Mutating an antibody Fv against IQGAP1, one design at a time

The target is the ras GTPase-activating-like protein IQGAP1, possibly a single domain of it: MCCLFELLGLAAVTRINAAIRMGNSEKTMAEMMNPEAQLPEVYAFAADLYQKELATLQQQSHDGNLTHLELSVAVEMFSSVALINRALDSGDVSTVWKQ
The starting antibody Fv, VH then VL, with each chain numbered sequentially from its first residue: VH: QVQLVQSGAEVKKPGSSVKVSCKASGYTFKRIFIHWVRQAPGQGLEWIGYIFPGVGYTEYNQKFKDKATITADESTNTAYMELSSLRSEDTAVYYCARFDGDDAYWGQGTLVTVSS VL: DIQMTQSPSTLSASVGDRVTITCSASSSIFYLHWYQQKPGKAPKLLIYTNSNRQSGVPARFSGSGSGTEFTLTISSLQPDDFATYYCHQNYSTPRTFGQGTKVEVK

Predicted complex (target, then binder):
Amino acid sequence: MCCLFELLGLAAVTRINAAIRMGNSEKTMAEMMNPEAQLPEVYAFAADLYQKELATLQQQSHDGNLTHLELSVAVEMFSSVALINRALDSGDVSTVWKQ
Amino acid sequence: QVQLVQSGAEVKKPGSSVKVSCKASGYTFKRIFIHWVRQAPGQGLEWIGYIFPGVGYTEYNQKFKDKATITADESTNTAYMELSSLRSEDTAVYYCARFDGDDAYWGQGTLVTVSS
Amino acid sequence: DIQMTQSPSTLSASVGDRVTITCSASSSIFYLHWYQQKPGKAPKLLIYTNSNRQSGVPARFSGSGSGTEFTLTISSLQPDDFATYYCHQNYSTPRTFGQGTKVEVK
């Protein structure tokens, strides 16, 4: 059971890295939302932000691949930024306090 | 096989509305964005907007924000686009599409003709 | 908004000609796609992510470019290649297409 979770997570990370290289925010979103990826919450409205920023991080990485830990930290950070930006645009600061 | 099958051609009068359907098959509908694109006769392609069916998130080209409403029904794997307050300038072929980066899938197109 | 400008709008060519179509973006983009469209048909993806041929696309089609300037080349035009070609950015909202380039028989 634990070896299966590790294998599924590694396969999911591989697919996410491939989608980021392809440059398609919508495919990257689909792979990130797959439960096998075991990532922090991913928001559909931020699809373009994730693709843009993850592509930059991927290009700066040691071997052109982001690890699961790097993806998890980045997704949580970009999700928080996206929620804050949306709240500021709407004028509803109550969402910002909950981040 | 991924397929997008659209509803048939419509002839409408000015001031009315139309709802075009796009039935998807061969993939997980709720996790993939569906786009709508129009092409007026003899003209180029214009992006209208998209929907992420899983949560109903939409984005629109500002030009079409007050014209088009995009929805989805997960139970039937169908996306919809409704056009309101139709004018003769809305005469076009309307496509639904899925863009995968290394692949693209288009519906067959739906001709909407607005004439008195 | 990222505007996509294609050149030329119309191109007359003969079978065997080398055809070059350009697409300029109003601001830098990472990824550009090329579509072929024939009358009465939906567009067909030819080139994705600047330079990659879609499965089944003949080797005579090639794409190049980065940043704001992109090129589709047909090295030796064939009868099946008379069509309209569109560049497309799916990088940012709103998604935008070039206005199209019609390649027609001379």

Every structure and every verdict below is computed by a model, not measured in a laboratory.

How might binding shift if VH F52->S, in CDR-H2, and VH D102->G, in CDR-H3, are made together in the starting design? It is predicted to shift downward, so the start remains the running best. F52 lies against the target's M33 and A44, and D102 against its M22; neither replacement has a clearly modelled contact. Serine offers much less nonpolar surface than phenylalanine, which may be part of the loss, but the two mutations cannot be separated here.

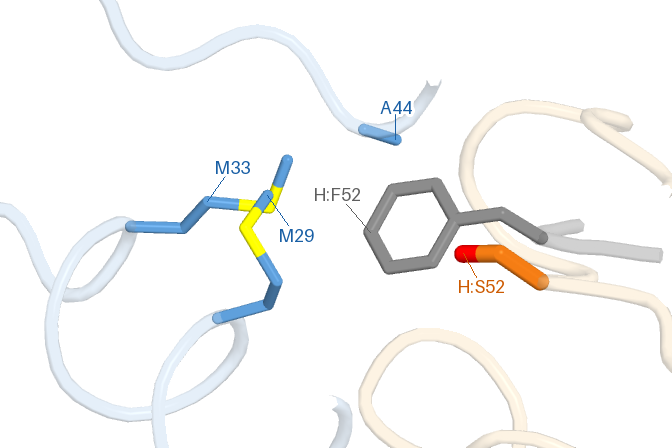
VH F52->S near the target's M29, M33 and A44, with the old side chain in gray, the new one in orange and the target's residues in blue. The close-ups each come from a single predicted structure, whose polar contacts are dashed; a bond that most other predictions lack is treated as absent in the text.

Is VH D102->M, in CDR-H3, expected to keep, gain or lose binding? It is likely to lose binding, and the running best is unchanged. The aspartate sits against the target's M22, while the methionine has no reliably placed contact. On paper, a nonpolar side chain should suit a methionine neighbor, so the contacts alone do not explain this result.

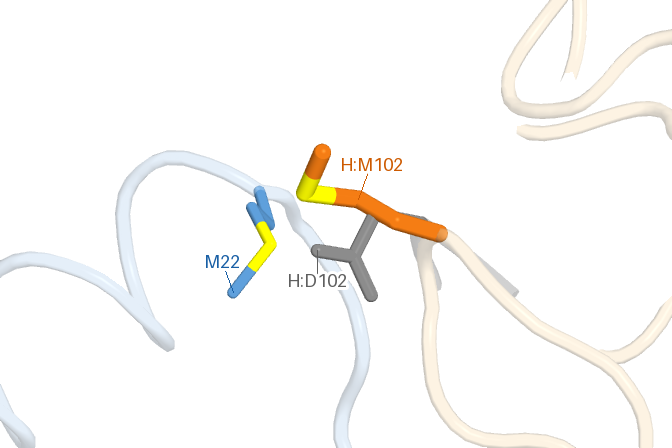
VH D102->M near the target's M22.

Is VH G54->Y, in CDR-H2, harmful or helpful? Helpful, by the model's estimate, and this design becomes the running best. Glycine has no steady contact with the target; tyrosine settles against its M33. Nearby, VH R31 gains contact with A30, F52 with M29, and V55 with M33. The likely reason is that a large aromatic side chain adds contact surface where glycine has none to offer.

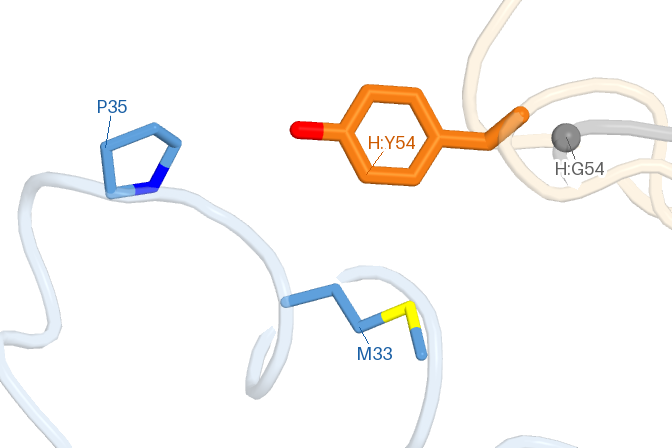
VH G54->Y near the target's M33 and P35.

Should VH G101->L, in CDR-H3, be considered a gain-of-binding variant? No, it is predicted to lose binding by a wide margin, and the running best stays with G101. The glycine makes only light contact with the target's M22 and N24, and the leucine cannot be placed there with confidence. Perhaps there is little room for a bulkier side chain at this position.

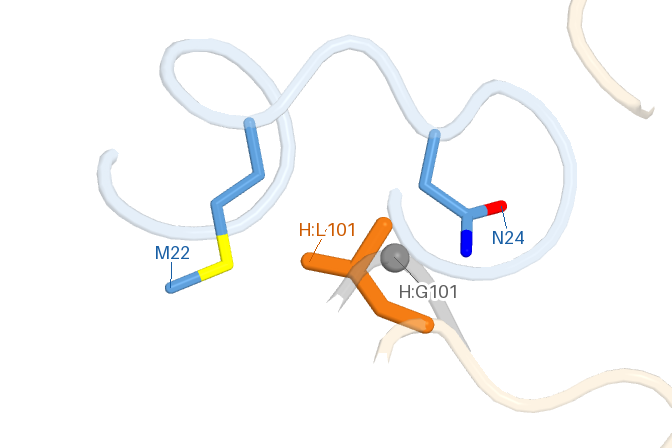
VH G101->L near the target's M22 and N24.

What happens to binding when VH G101->L is paired with VL Y91->W, in CDR-L3? It is predicted to shift sharply downward, and neither mutation is carried forward. Y91 rests on the target's K52, a contact not clearly seen for the tryptophan, and the leucine is again poorly placed. Since G101->L alone is also predicted to be strongly unfavorable, this design cannot show what Y91->W does by itself.

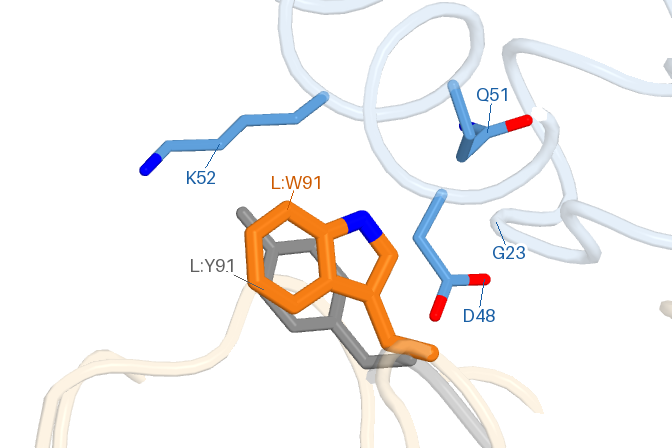
VL Y91->W, laid onto the earlier design's pose, near the target's G23, D48, Q51 and K52.

Would VH F33->E, in CDR-H1, be expected to keep, gain or lose binding? It is likely to lose a great deal, so F33 stays in the running best. The phenylalanine lies against the target's E26 and M29, and the glutamate has no dependable contact with either. A probable reason is charge: the mutation puts a negative side chain near the target's own negative E26.

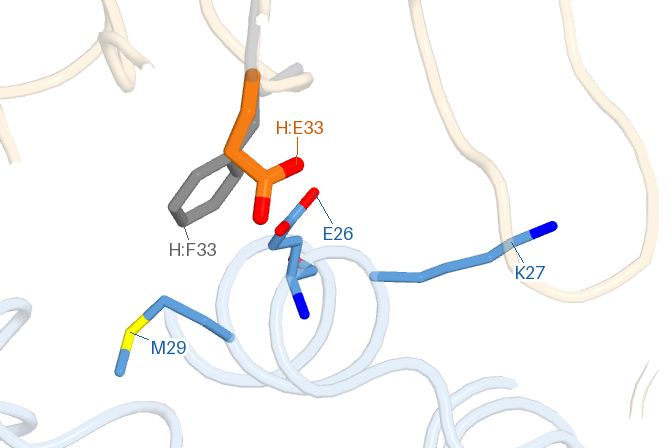
VH F33->E, laid onto the earlier design's pose, near the target's E26, K27 and M29.

Is VH R31->Y, in CDR-H1, harmful or helpful? Harmful, according to the prediction, and the running best keeps its arginine. R31 touches the target's A30, M33 and N34, whereas the tyrosine makes only slight contact with A30. It may be that a long, flexible side chain suits this spot better than a rigid ring.

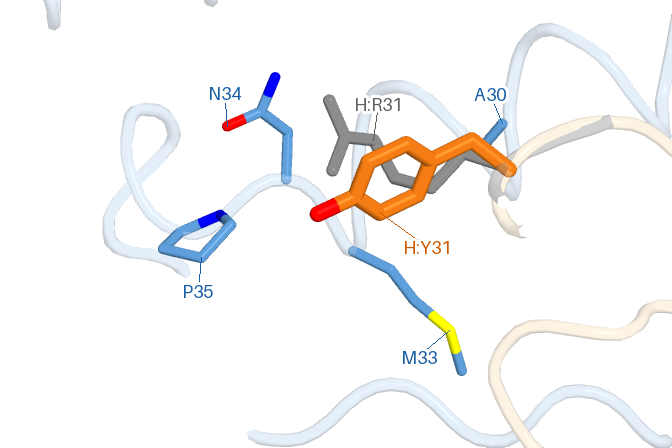
VH R31->Y near the target's A30, M33, N34 and P35.

Should VH Y57->N, in CDR-H2, be considered a gain-of-binding variant? No, the model expects it to lose binding, and Y57 is retained. The asparagine still reaches the same two target residues as the tyrosine, A44 and F45, but VH R31 loses its contact with A30. Asparagine is smaller and more polar, so it probably offers F45 a poorer nonpolar surface.

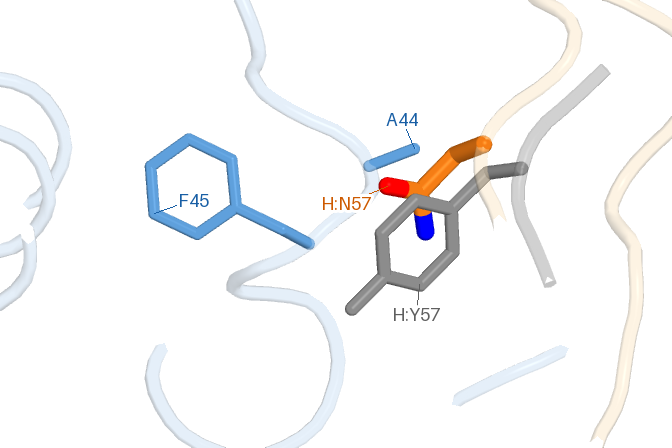
VH Y57->N near the target's A44 and F45.

How does binding shift if the same position becomes serine, VH Y57->S? Downward, in the model's view, and the running best is again unchanged. Contact with the target's A44 and F45 thins out, although VH F52 picks up a contact with A44. The simplest inference is that serine is too small to replace the surface tyrosine provides.

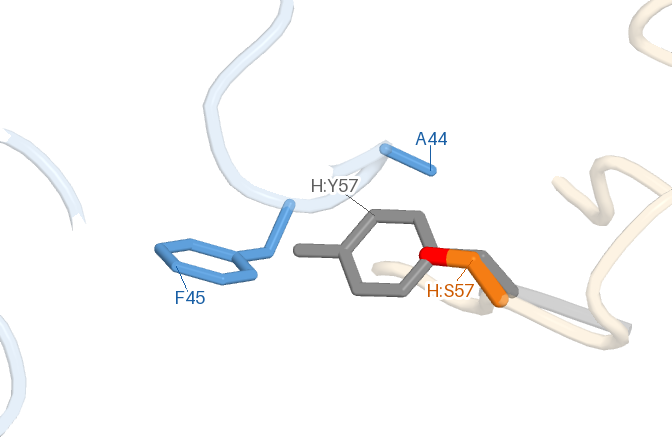
VH Y57->S near the target's A44 and F45.

Is VL N90->D, in CDR-L3, expected to keep, gain or lose binding? It is likely to lose binding heavily, and N90 remains in the running best. The asparagine hydrogen-bonds to the target's E26, and no clear contact is modelled for the aspartate. The two side chains are close in size, but aspartate is normally negative, so repulsion from E26 is a reasonable explanation.

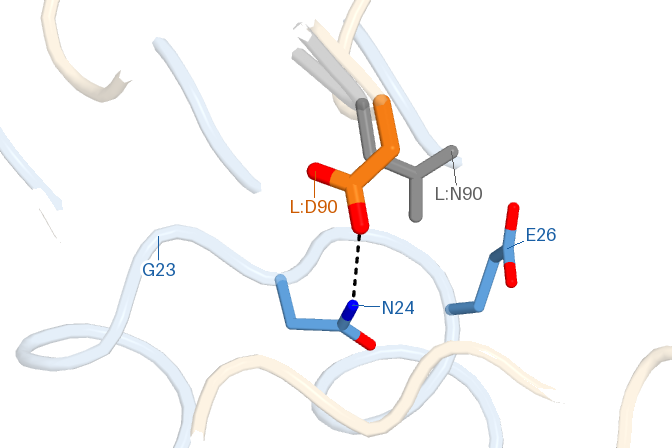
VL N90->D near the target's G23, N24 and E26.

Is VH Y57->F, in CDR-H2, harmful or helpful? Harmful, the model suggests, so the tyrosine stays. The phenylalanine keeps the contacts with the target's A44 and F45, and VH F52 even gains one with A44. Only the hydroxyl group is gone, and no hydrogen bond from it to the target was modelled, so the contacts leave this result unexplained.

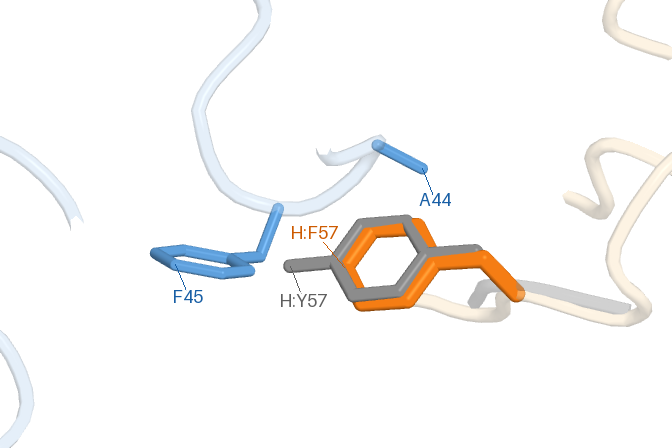
VH Y57->F near the target's A44 and F45.

Should VL T93->V, in CDR-L3, be considered a gain-of-binding variant? Yes, it is predicted to gain binding by a wide margin, and it becomes the running best, on top of G54->Y. T93 hydrogen-bonds to the target's D48 through both its backbone and its side chain; V93 keeps only the backbone bond. VL F30 also gains a contact with K52. Valine is close to threonine in size but nonpolar, so the side-chain bond seems dispensable, though the contacts do not fully account for so large a gain.

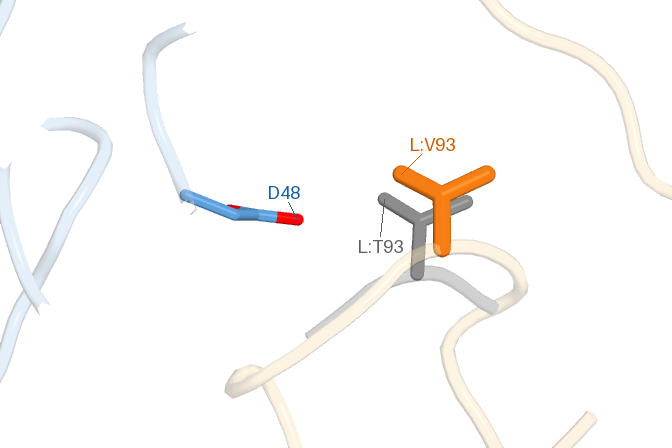
VL T93->V near the target's D48.

How does binding shift with VH G101->M, in CDR-H3, in this new background? Sharply downward, by prediction, and G101 is kept. The methionine actually touches more of the target than the glycine does, reaching M22, G23 and N24, while VL F30 loses its contact with K52. Extra contact is evidently not enough here, which again hints that bulk is poorly accommodated at this position.

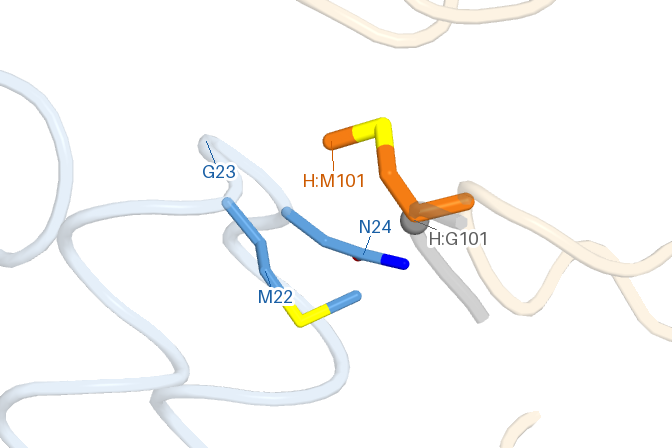
VH G101->M near the target's M22, G23 and N24.

Would VH D102->F, in CDR-H3, keep, gain or lose binding? It is likely to lose binding, and the running best still carries D102. The phenylalanine holds the contact with the target's M22, but VL F30 no longer meets K52. That lost contact may contribute, yet nothing modelled shows directly why the aspartate is preferred.

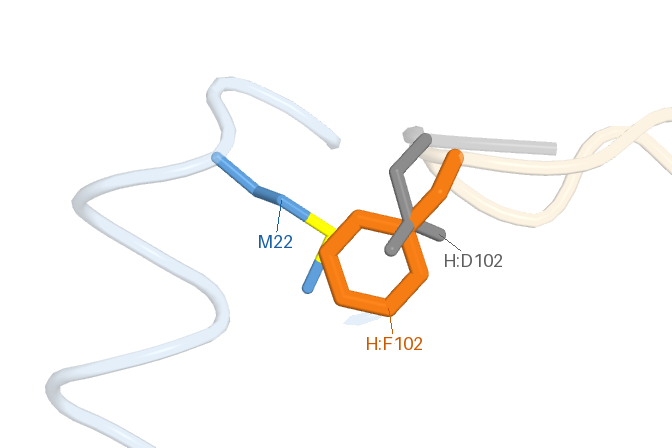
VH D102->F near the target's M22.

Are VH R31->K, in CDR-H1, and VL N90->T, in CDR-L3, harmful or helpful together? Helpful, as far as the model can tell, and both join the running best. The contacts hardly predict this. R31 hydrogen-bonds to the backbone of the target's A30 and touches N34, while K31 only grazes both. N90 gives up its hydrogen bond to E26, and T90 lies loosely near S25 and D48. VH H35 loses some contact with E26, but VL R95 gains a hydrogen bond to S25. Lysine does preserve arginine's positive charge, but the gain cannot be assigned to either mutation.

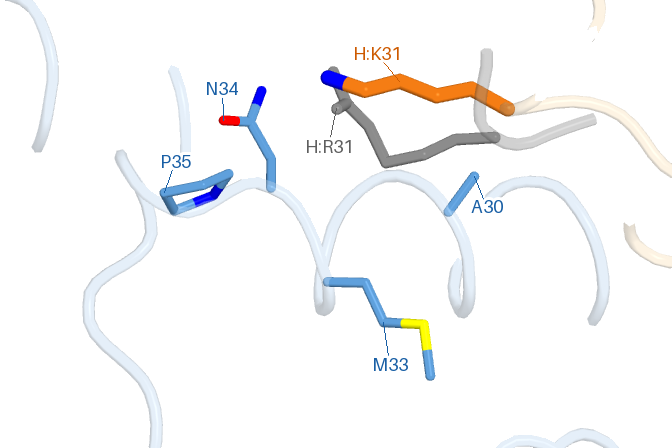
VH R31->K near the target's A30, M33, N34 and P35.

The overall best is this last design, with VH R31->K and G54->Y and VL N90->T and T93->V, predicted to bind far better than the start: VH: QVQLVQSGAEVKKPGSSVKVSCKASGYTFKKIFIHWVRQAPGQGLEWIGYIFPYVGYTEYNQKFKDKATITADESTNTAYMELSSLRSEDTAVYYCARFDGDDAYWGQGTLVTVSS VL: DIQMTQSPSTLSASVGDRVTITCSASSSIFYLHWYQQKPGKAPKLLIYTNSNRQSGVPARFSGSGSGTEFTLTISSLQPDDFATYYCHQTYSVPRTFGQGTKVEVK

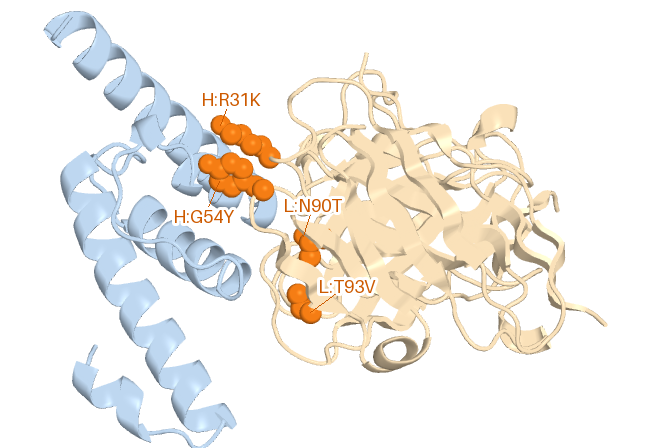
The whole final complex, with the target in pale blue, the binder in pale orange and the side chains that differ from the start as orange spheres.

What, then, do the predictions favor against this target? In VH, they favor nonpolar and aromatic side chains facing the target's methionines: F33 at M29, F52 across M29, A30 and M33, and Y54 and V55 at M33. Y57 covers A44 and F45, and asparagine, serine and phenylalanine all fare worse there, so tyrosine is the safe choice even though its hydroxyl's role is unclear.

Around the acidic E26 and D48, the modelled partners are VH H35, which hydrogen-bonds to E26, and VL R95, which forms salt bridges with both. Avoid adding negative charge near E26, as F33->E and N90->D both do. At VL 93, valine is preferred to threonine, with the backbone bond to D48 retained. VL F30 and Y91 lie against K52, but no design tests either one cleanly.

In CDR-H3, keep G101 small, since leucine and methionine are both predicted to be very costly. Keep D102 as well: methionine and phenylalanine each fare worse, for reasons the contacts do not reveal. At VH 31, tyrosine looks unfavorable, while lysine is acceptable at least alongside VL T90; which of that pair helps remains open.